# Editing a minibinder against a Parcubacteria nucleotidyltransferase domain

The target was the polymerase beta nucleotidyltransferase domain-containing protein from the Parcubacteria group.

Target sequence: MEKKTKELTEKIIKEYSPEKIILFGSYAWGKPHKWSDIDLFIIKRSKKRRIERERDLRMKLFPAGVPLDILIYTPQEVKKRLDMEDFFINDIITKGKILYGK

Starting binder sequence: SAEERANFRRARRLARLFARGPEALALFRRSYEIQSAAFRRRGRPLSAEKFVPVFRETYREYRERQQ

Backbone model:
Amino acid sequence: MEKKTKELTEKIIKEYSPEKIILFGSYAWGKPHKWSDIDLFIIKRSKKRRIERERDLRMKLFPAGVPLDILIYTPQEVKKRLDMEDFFINDIITKGKILYGK
Amino acid sequence: SAEERANFRRARRLARLFARGPEALALFRRSYEIQSAAFRRRGRPLSAEKFVPVFRETYREYRERQQ
Repeated sequence: MEKKTKELTEKIIKEYSPEKIILFGSYAWGKPHKWSDIDLFIIKRSKKRRIERERDLRMKLFPAGVPLDILIYTPQEVKKRLDMEDFFINDIITKGKILYGK
Repeated sequence: SAEERANFRRARRLARLFARGPEALALFRRSYEIQSAAFRRRGRPLSAEKFVPVFRETYREYRERQQ
């Protein structure tokens, strides 16, 4: 599973050019099992709507070969969520495993 | 606690103004559980005032994915 995560990360960097990729959920903070989703939080500067961003990336990754949950936020959307005290997003940013970016 | 139940009911009532139906309710419950747990880990109560704006954004994202 770590090999699959690395492969996905490299493909996302190449095909999507995000600012940052963060692993969260069971593979980052819990005990994953073989049916667990890989949960990726991606920060990408974009003027597209969220659905368009997700669709674009999923098309480039198809077939992913693993259960994959993707959240794609712009830097401004991350700031908005942190400002309103969205502690789910805060946990991702502060406790997630940074796979790519600073 | 009675306060926690009142906060949940108030949040649900406010959320129903813009999010209705069984799928919206399921998303509301999951979102509320996630945020409530995160607030408890910080020793802070979750109020409708804190939750509803967050859920509104989450629900908006959900609806966009349905289009």

All structures and all changes in binding were computational predictions, and none was checked by experiment.

## Trial 1: R42→K

The binder edit R42→K underperformed the starting design in silico. On binder helix 2, R42 had rested against target F87, hydrogen-bonded to target N90 and formed a salt bridge with target D91. The lysine variant could not be placed reliably on the target. Since lysine retained the positive charge, the likely loss was arginine's flat guanidinium group, which can lie against a ring while donating hydrogen bonds.

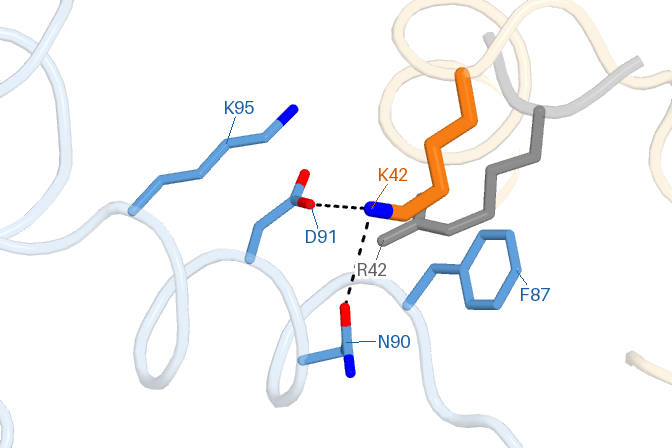
Binder edit R42→K, with the old side chain in gray, the new one in orange and target F87, N90, D91 and K95 in blue. In every panel, a dashed line is a polar contact in that particular model; the text follows the consensus of the predictions, so the two can differ.

## Trial 2: R42→L

With R42→L, predicted affinity decreased relative to the starting design. No dependable bound arrangement emerged. Leucine offered a nonpolar surface for target F87, but it had no way to reproduce arginine's bonds to target N90 and D91. This suggested that hydrophobic contact alone was too little at this position.

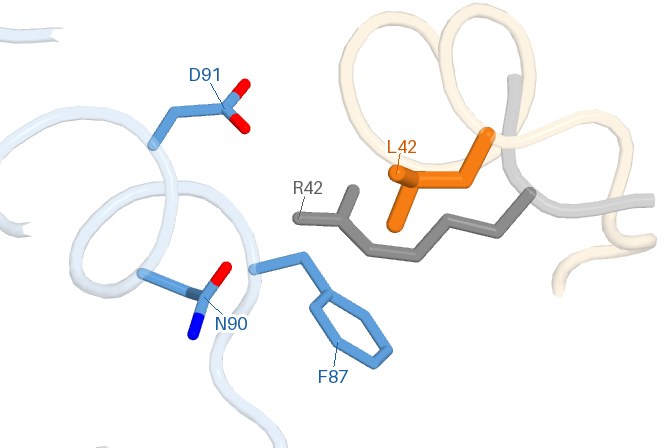
Binder edit R42→L beside target F87, N90 and D91.

## Trial 3: K50→E

K50→E, on binder helix 3, was computed to be strongly unfavorable against the starting design. The lysine had formed a salt bridge with target E85, whereas the variant's position on the target was uncertain. Reversing the charge probably replaced an attraction with repulsion between two carboxylates.

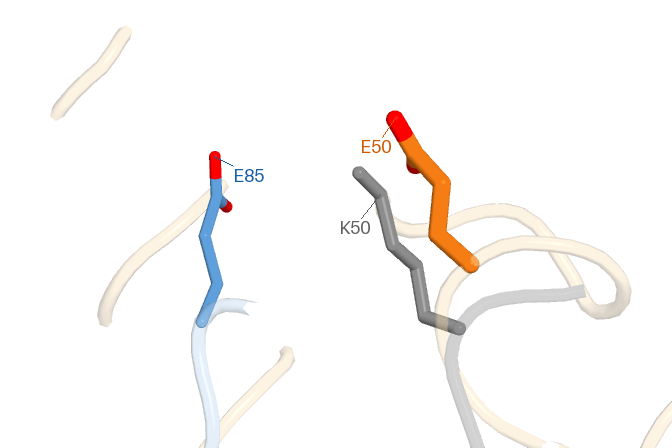
Binder edit K50→E shown with target E85.

## Trial 4: K50→M

Computed binding went down with K50→M, and the starting design remained the running best. Methionine resembles lysine in length but could not pair with target E85, and the complex was not modelled with confidence. The smaller penalty than with glutamate fitted the loss of an attraction without an added repulsion.

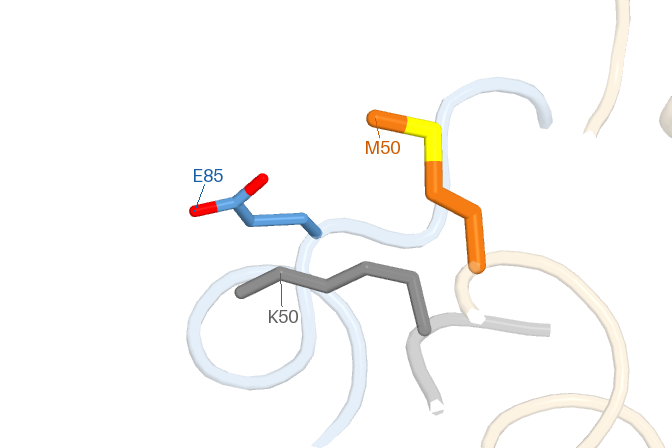
Binder edit K50→M next to target E85.

## Trial 5: E61→K

The helix 3 edit E61→K underperformed the starting design by a wide margin in silico. Binder E61 had lain against target R50, formed salt bridges with target R50 and R81, and hydrogen-bonded to target Y73. No trustworthy placement was found for the variant. Lysine presumably gave up those bonds and brought a positive charge toward the two arginines.

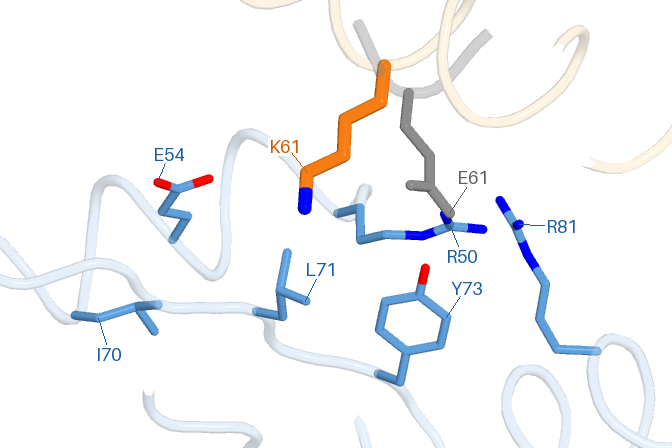
Binder edit E61→K among target R50, E54, Y73 and R81.

## Trial 6: I34→F

With I34→F on binder helix 2, predicted affinity increased, and this design became the running best. Both isoleucine and phenylalanine contacted target F88, but the broader aromatic side chain may have fitted that ring better.

Elsewhere, binder R65 gained a salt bridge with target D69 and left target I51. Binder T58 lost its hydrogen bond to target R81, and binder R60 was no longer near the like charge of target K80. Some of the benefit could have come from this rearrangement.

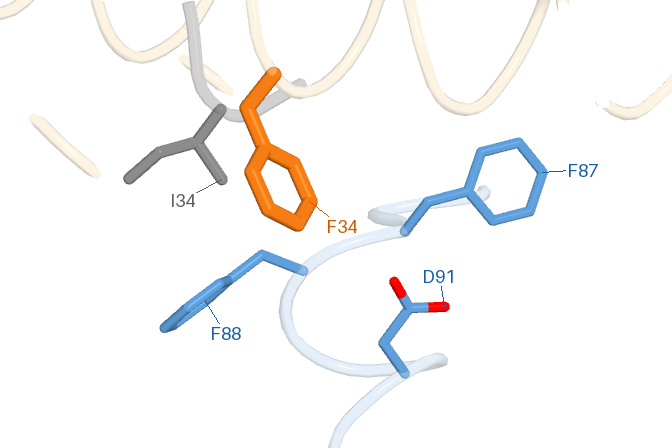
Binder edit I34→F with target F87, F88 and D91.

## Trial 7: Q35→Y, V54→L and E61→R

Adding Q35→Y, V54→L and E61→R to the running best, which carried F34, was expected to hurt greatly. On binder helix 2, Q35 had hydrogen-bonded to target D86 and the backbone of target F87. On helix 3, V54 had sat against target M84 and D86, while E61 had engaged target R50, Y73 and R81.

The variant had no well-defined binding mode. Charge reversal at position 61 was a plausible cause, given trial 5, but the effects of the three edits could not be separated.

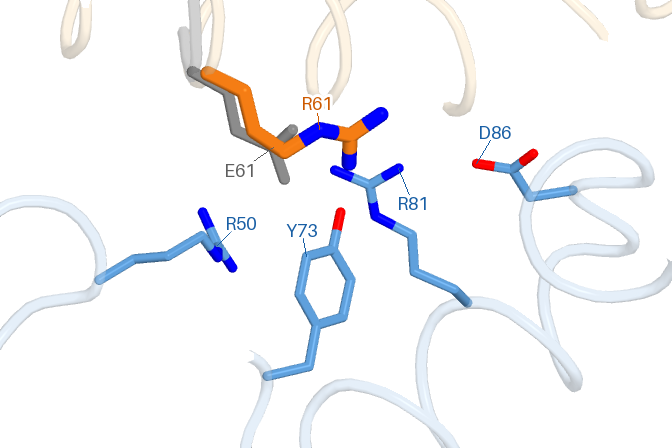
Binder edit E61→R, with the variant superimposed on the earlier design's pose, near target R50, Y73, R81 and D86.

## Trial 8: E64→Y

Computed binding fell steeply from the running best with E64→Y. Located in the loop after binder helix 3, E64 had only grazed target R50 and I51, and the tyrosine variant could not be positioned with any certainty. Such faint contacts did not explain so large a loss.

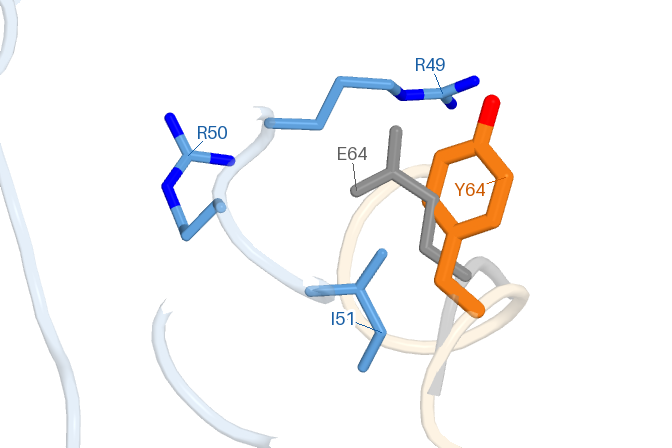
Binder edit E64→Y, with the variant overlaid on the earlier design's pose, beside target R49, R50 and I51.

## Trial 9: F34→L

F34→L was computed to be unfavorable, so the running best kept F34. Leucine still touched target F88. Binder R44 traded a salt bridge with target E85 for contact with target F87, binder E57 settled against target K80, and binder T58 regained its hydrogen bond to target R81. Meanwhile, binder V54 lost contact with target M84, and binder E61 lost its hydrogen bond to target Y73.

Both leucine and isoleucine had now trailed phenylalanine, suggesting that an aromatic ring suited this site better than a branched aliphatic chain.

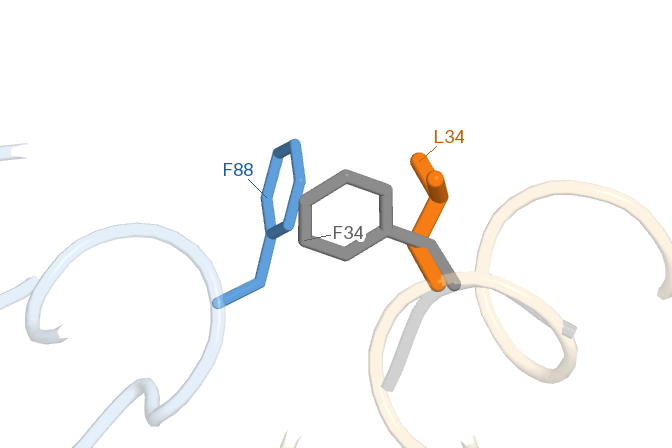
Binder edit F34→L at target F88, with the old binder superimposed on the new pose.

## Trial 10: E61→Y

Predicted affinity decreased sharply when E61→Y was made in the running best. Tyrosine still leaned on target R50, but the salt bridges to target R50 and R81 disappeared, as did the packing and hydrogen bond with target Y73. A neutral replacement had thus been very costly, like the positive one in trial 5, which pointed to the carboxylate itself as the important feature.

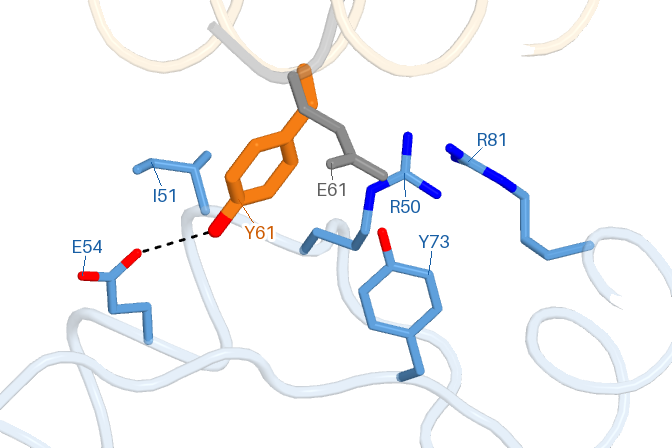
Binder edit E61→Y among target R50, I51, E54, Y73 and R81.

## Trial 11: R65→F

R65→F, in the binder's C-terminal loop, underperformed the running best in silico. Arginine had formed salt bridges with target E54 and D69 and a hydrogen bond to the backbone of target I70. Phenylalanine instead rested on target I51. That hydrophobic contact apparently did not repay the loss of polar bonds at an acidic patch.

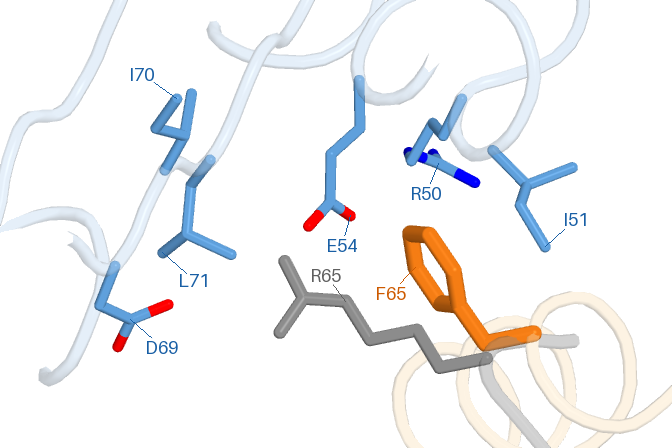
Binder edit R65→F near target I51, E54, D69 and I70.

## Trial 12: F34→R, R42→K and V54→L

Together, F34→R, R42→K and V54→L were computed to be highly unfavorable. In the running best, binder F34 had contacted target F88, binder R42 had engaged target F87 and D91, and binder V54 had touched target M84 and D86. The variant yielded no convincing complex.

A charge in place of the ring at position 34 could have disrupted hydrophobic packing, and R42→K had already been unfavorable alone. Each edit's share of the loss nevertheless remained unknown.

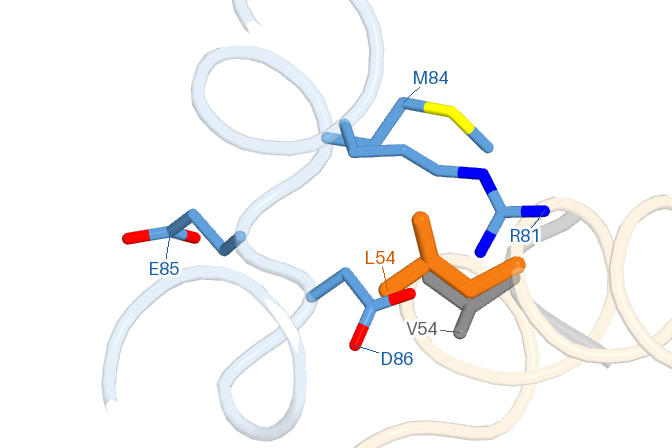
Binder edit V54→L, with the variant aligned to the earlier design's pose, beside target R81, M84, E85 and D86.

## Trial 13: A38→M

A38→M on binder helix 2 was expected to hurt severely, leaving I34→F as the only edit in the running best. Alanine's methyl group had sat directly against target F87, and with methionine the binder's placement became unreliable. The likeliest reading was that the helix approached this ring too closely to accommodate a long side chain.

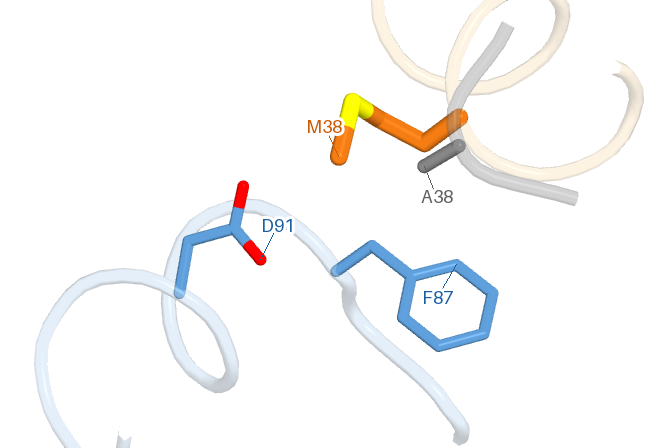
Binder edit A38→M with target F87 and D91.

## Trial 14: L17→P, F39→Y and V54→L

The combination of L17→P, F39→Y and V54→L outperformed the running best in silico, and all three edits were carried forward with F34. Binder position 17, in a loop, had no persistent target contact as either residue. On helix 2, Y39 lay against target F87 as phenylalanine had. On helix 3, L54 kept valine's contacts with target M84 and D86 and added a backbone hydrogen bond to target R81.

The binder also shifted on the target. Its R30 gained a salt bridge with target D69, its F34 reached target F24, and its Q35 moved a hydrogen bond from the backbone of target F87 to that of F88. Binder R44 and K50 both lost their salt bridges with target E85.

Proline may have stiffened the loop, or leucine may have reseated helix 3, but no single edit could be credited. The result did show that L54, also present in trials 7 and 12, could be accommodated.

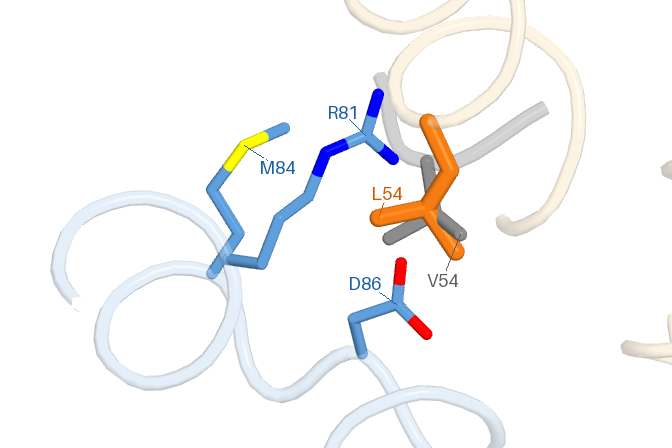
Binder edit V54→L next to target R81, M84 and D86.

## Trial 15: R42→K

When R42→K was made in the new running best, computed binding went down steeply, and arginine was retained. Binder R42 had still packed against target F87 and paired with target D91, while the lysine variant lacked a credible bound position. As in trial 1, charge alone seemed unable to substitute for arginine's reach and shape.

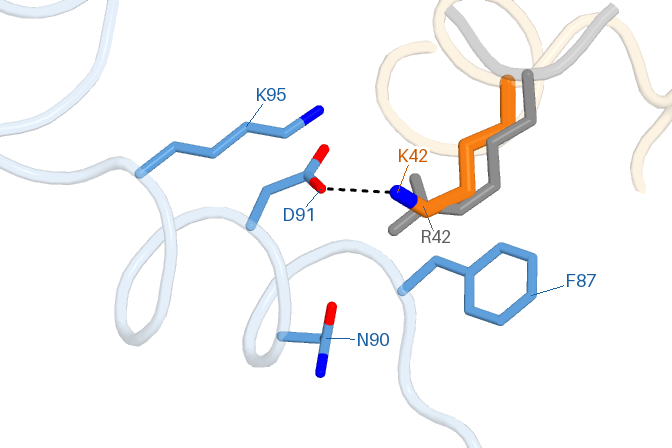
Binder edit R42→K among target F87, N90, D91 and K95.

## Trial 16: S31→E

S31→E on binder helix 2 was computed to be favorable and was added to the running best. Serine had made no lasting target contact, whereas glutamate formed a salt bridge with target R81. It also came near the like charge of target D86, a cost that the gains apparently outweighed.

Binder R30 gained a salt bridge with target E54, and binder F34 and E61 picked up packing with target L71 and R50, respectively. In exchange, binder F34 left target F24, binder E57 stopped packing against target R81, and binder Q35 lost its hydrogen bond to the backbone of target F88.

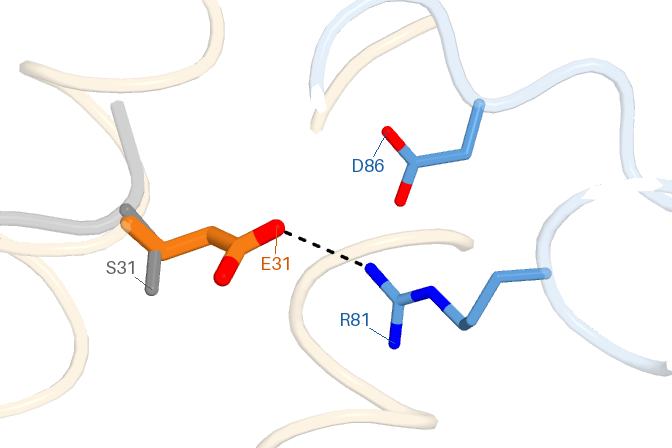
Binder edit S31→E beside target R81 and D86.

## The final design

The best design overall came from trial 16 and carried L17→P, S31→E, I34→F, F39→Y and V54→L. It far outperformed the starting design in silico, and its interface was predicted with confidence.

Final binder sequence: SAEERANFRRARRLARPFARGPEALALFRREYEFQSAAYRRRGRPLSAEKFVPLFRETYREYRERQQ

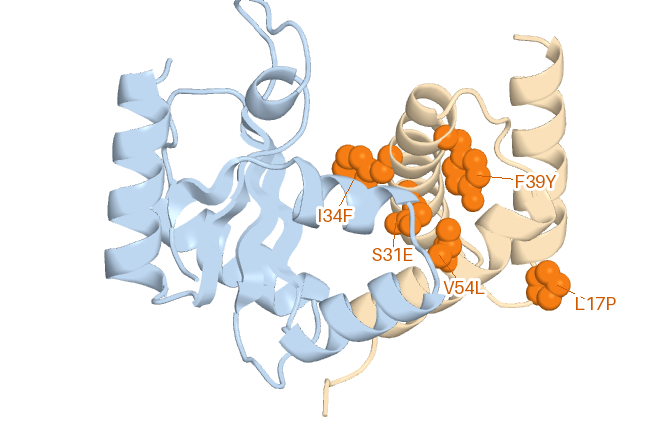
The whole final complex, with the target in pale blue, the binder in pale orange and the side chains that differ from the start as orange spheres.

## What this target wants from a binder

The predictions favored a close fit of binder helix 2 against target F87 and F88. That meant an aromatic ring at binder position 34, a small side chain at 38, and arginine at 42, where it could both cover target F87 and pair with target D91. Binder Y39 shared this patch and L54 met target M84 and D86, although neither edit was tested alone.

Around that core, the predictions favored complementary charges, above all glutamate at binder position 61 facing target R50 and R81, supported by another at 31 facing target R81. Binder K50, E64 and R65 also did better than their replacements, but none was among the final design's steady contacts, so their roles there were less certain.

The changes to avoid, by these predictions, were removing the acid at binder position 61, introducing one at 50, putting a long side chain at 38 or tyrosine at 64, replacing the ring at 34 with an aliphatic chain, and exchanging R42 for leucine or even lysine.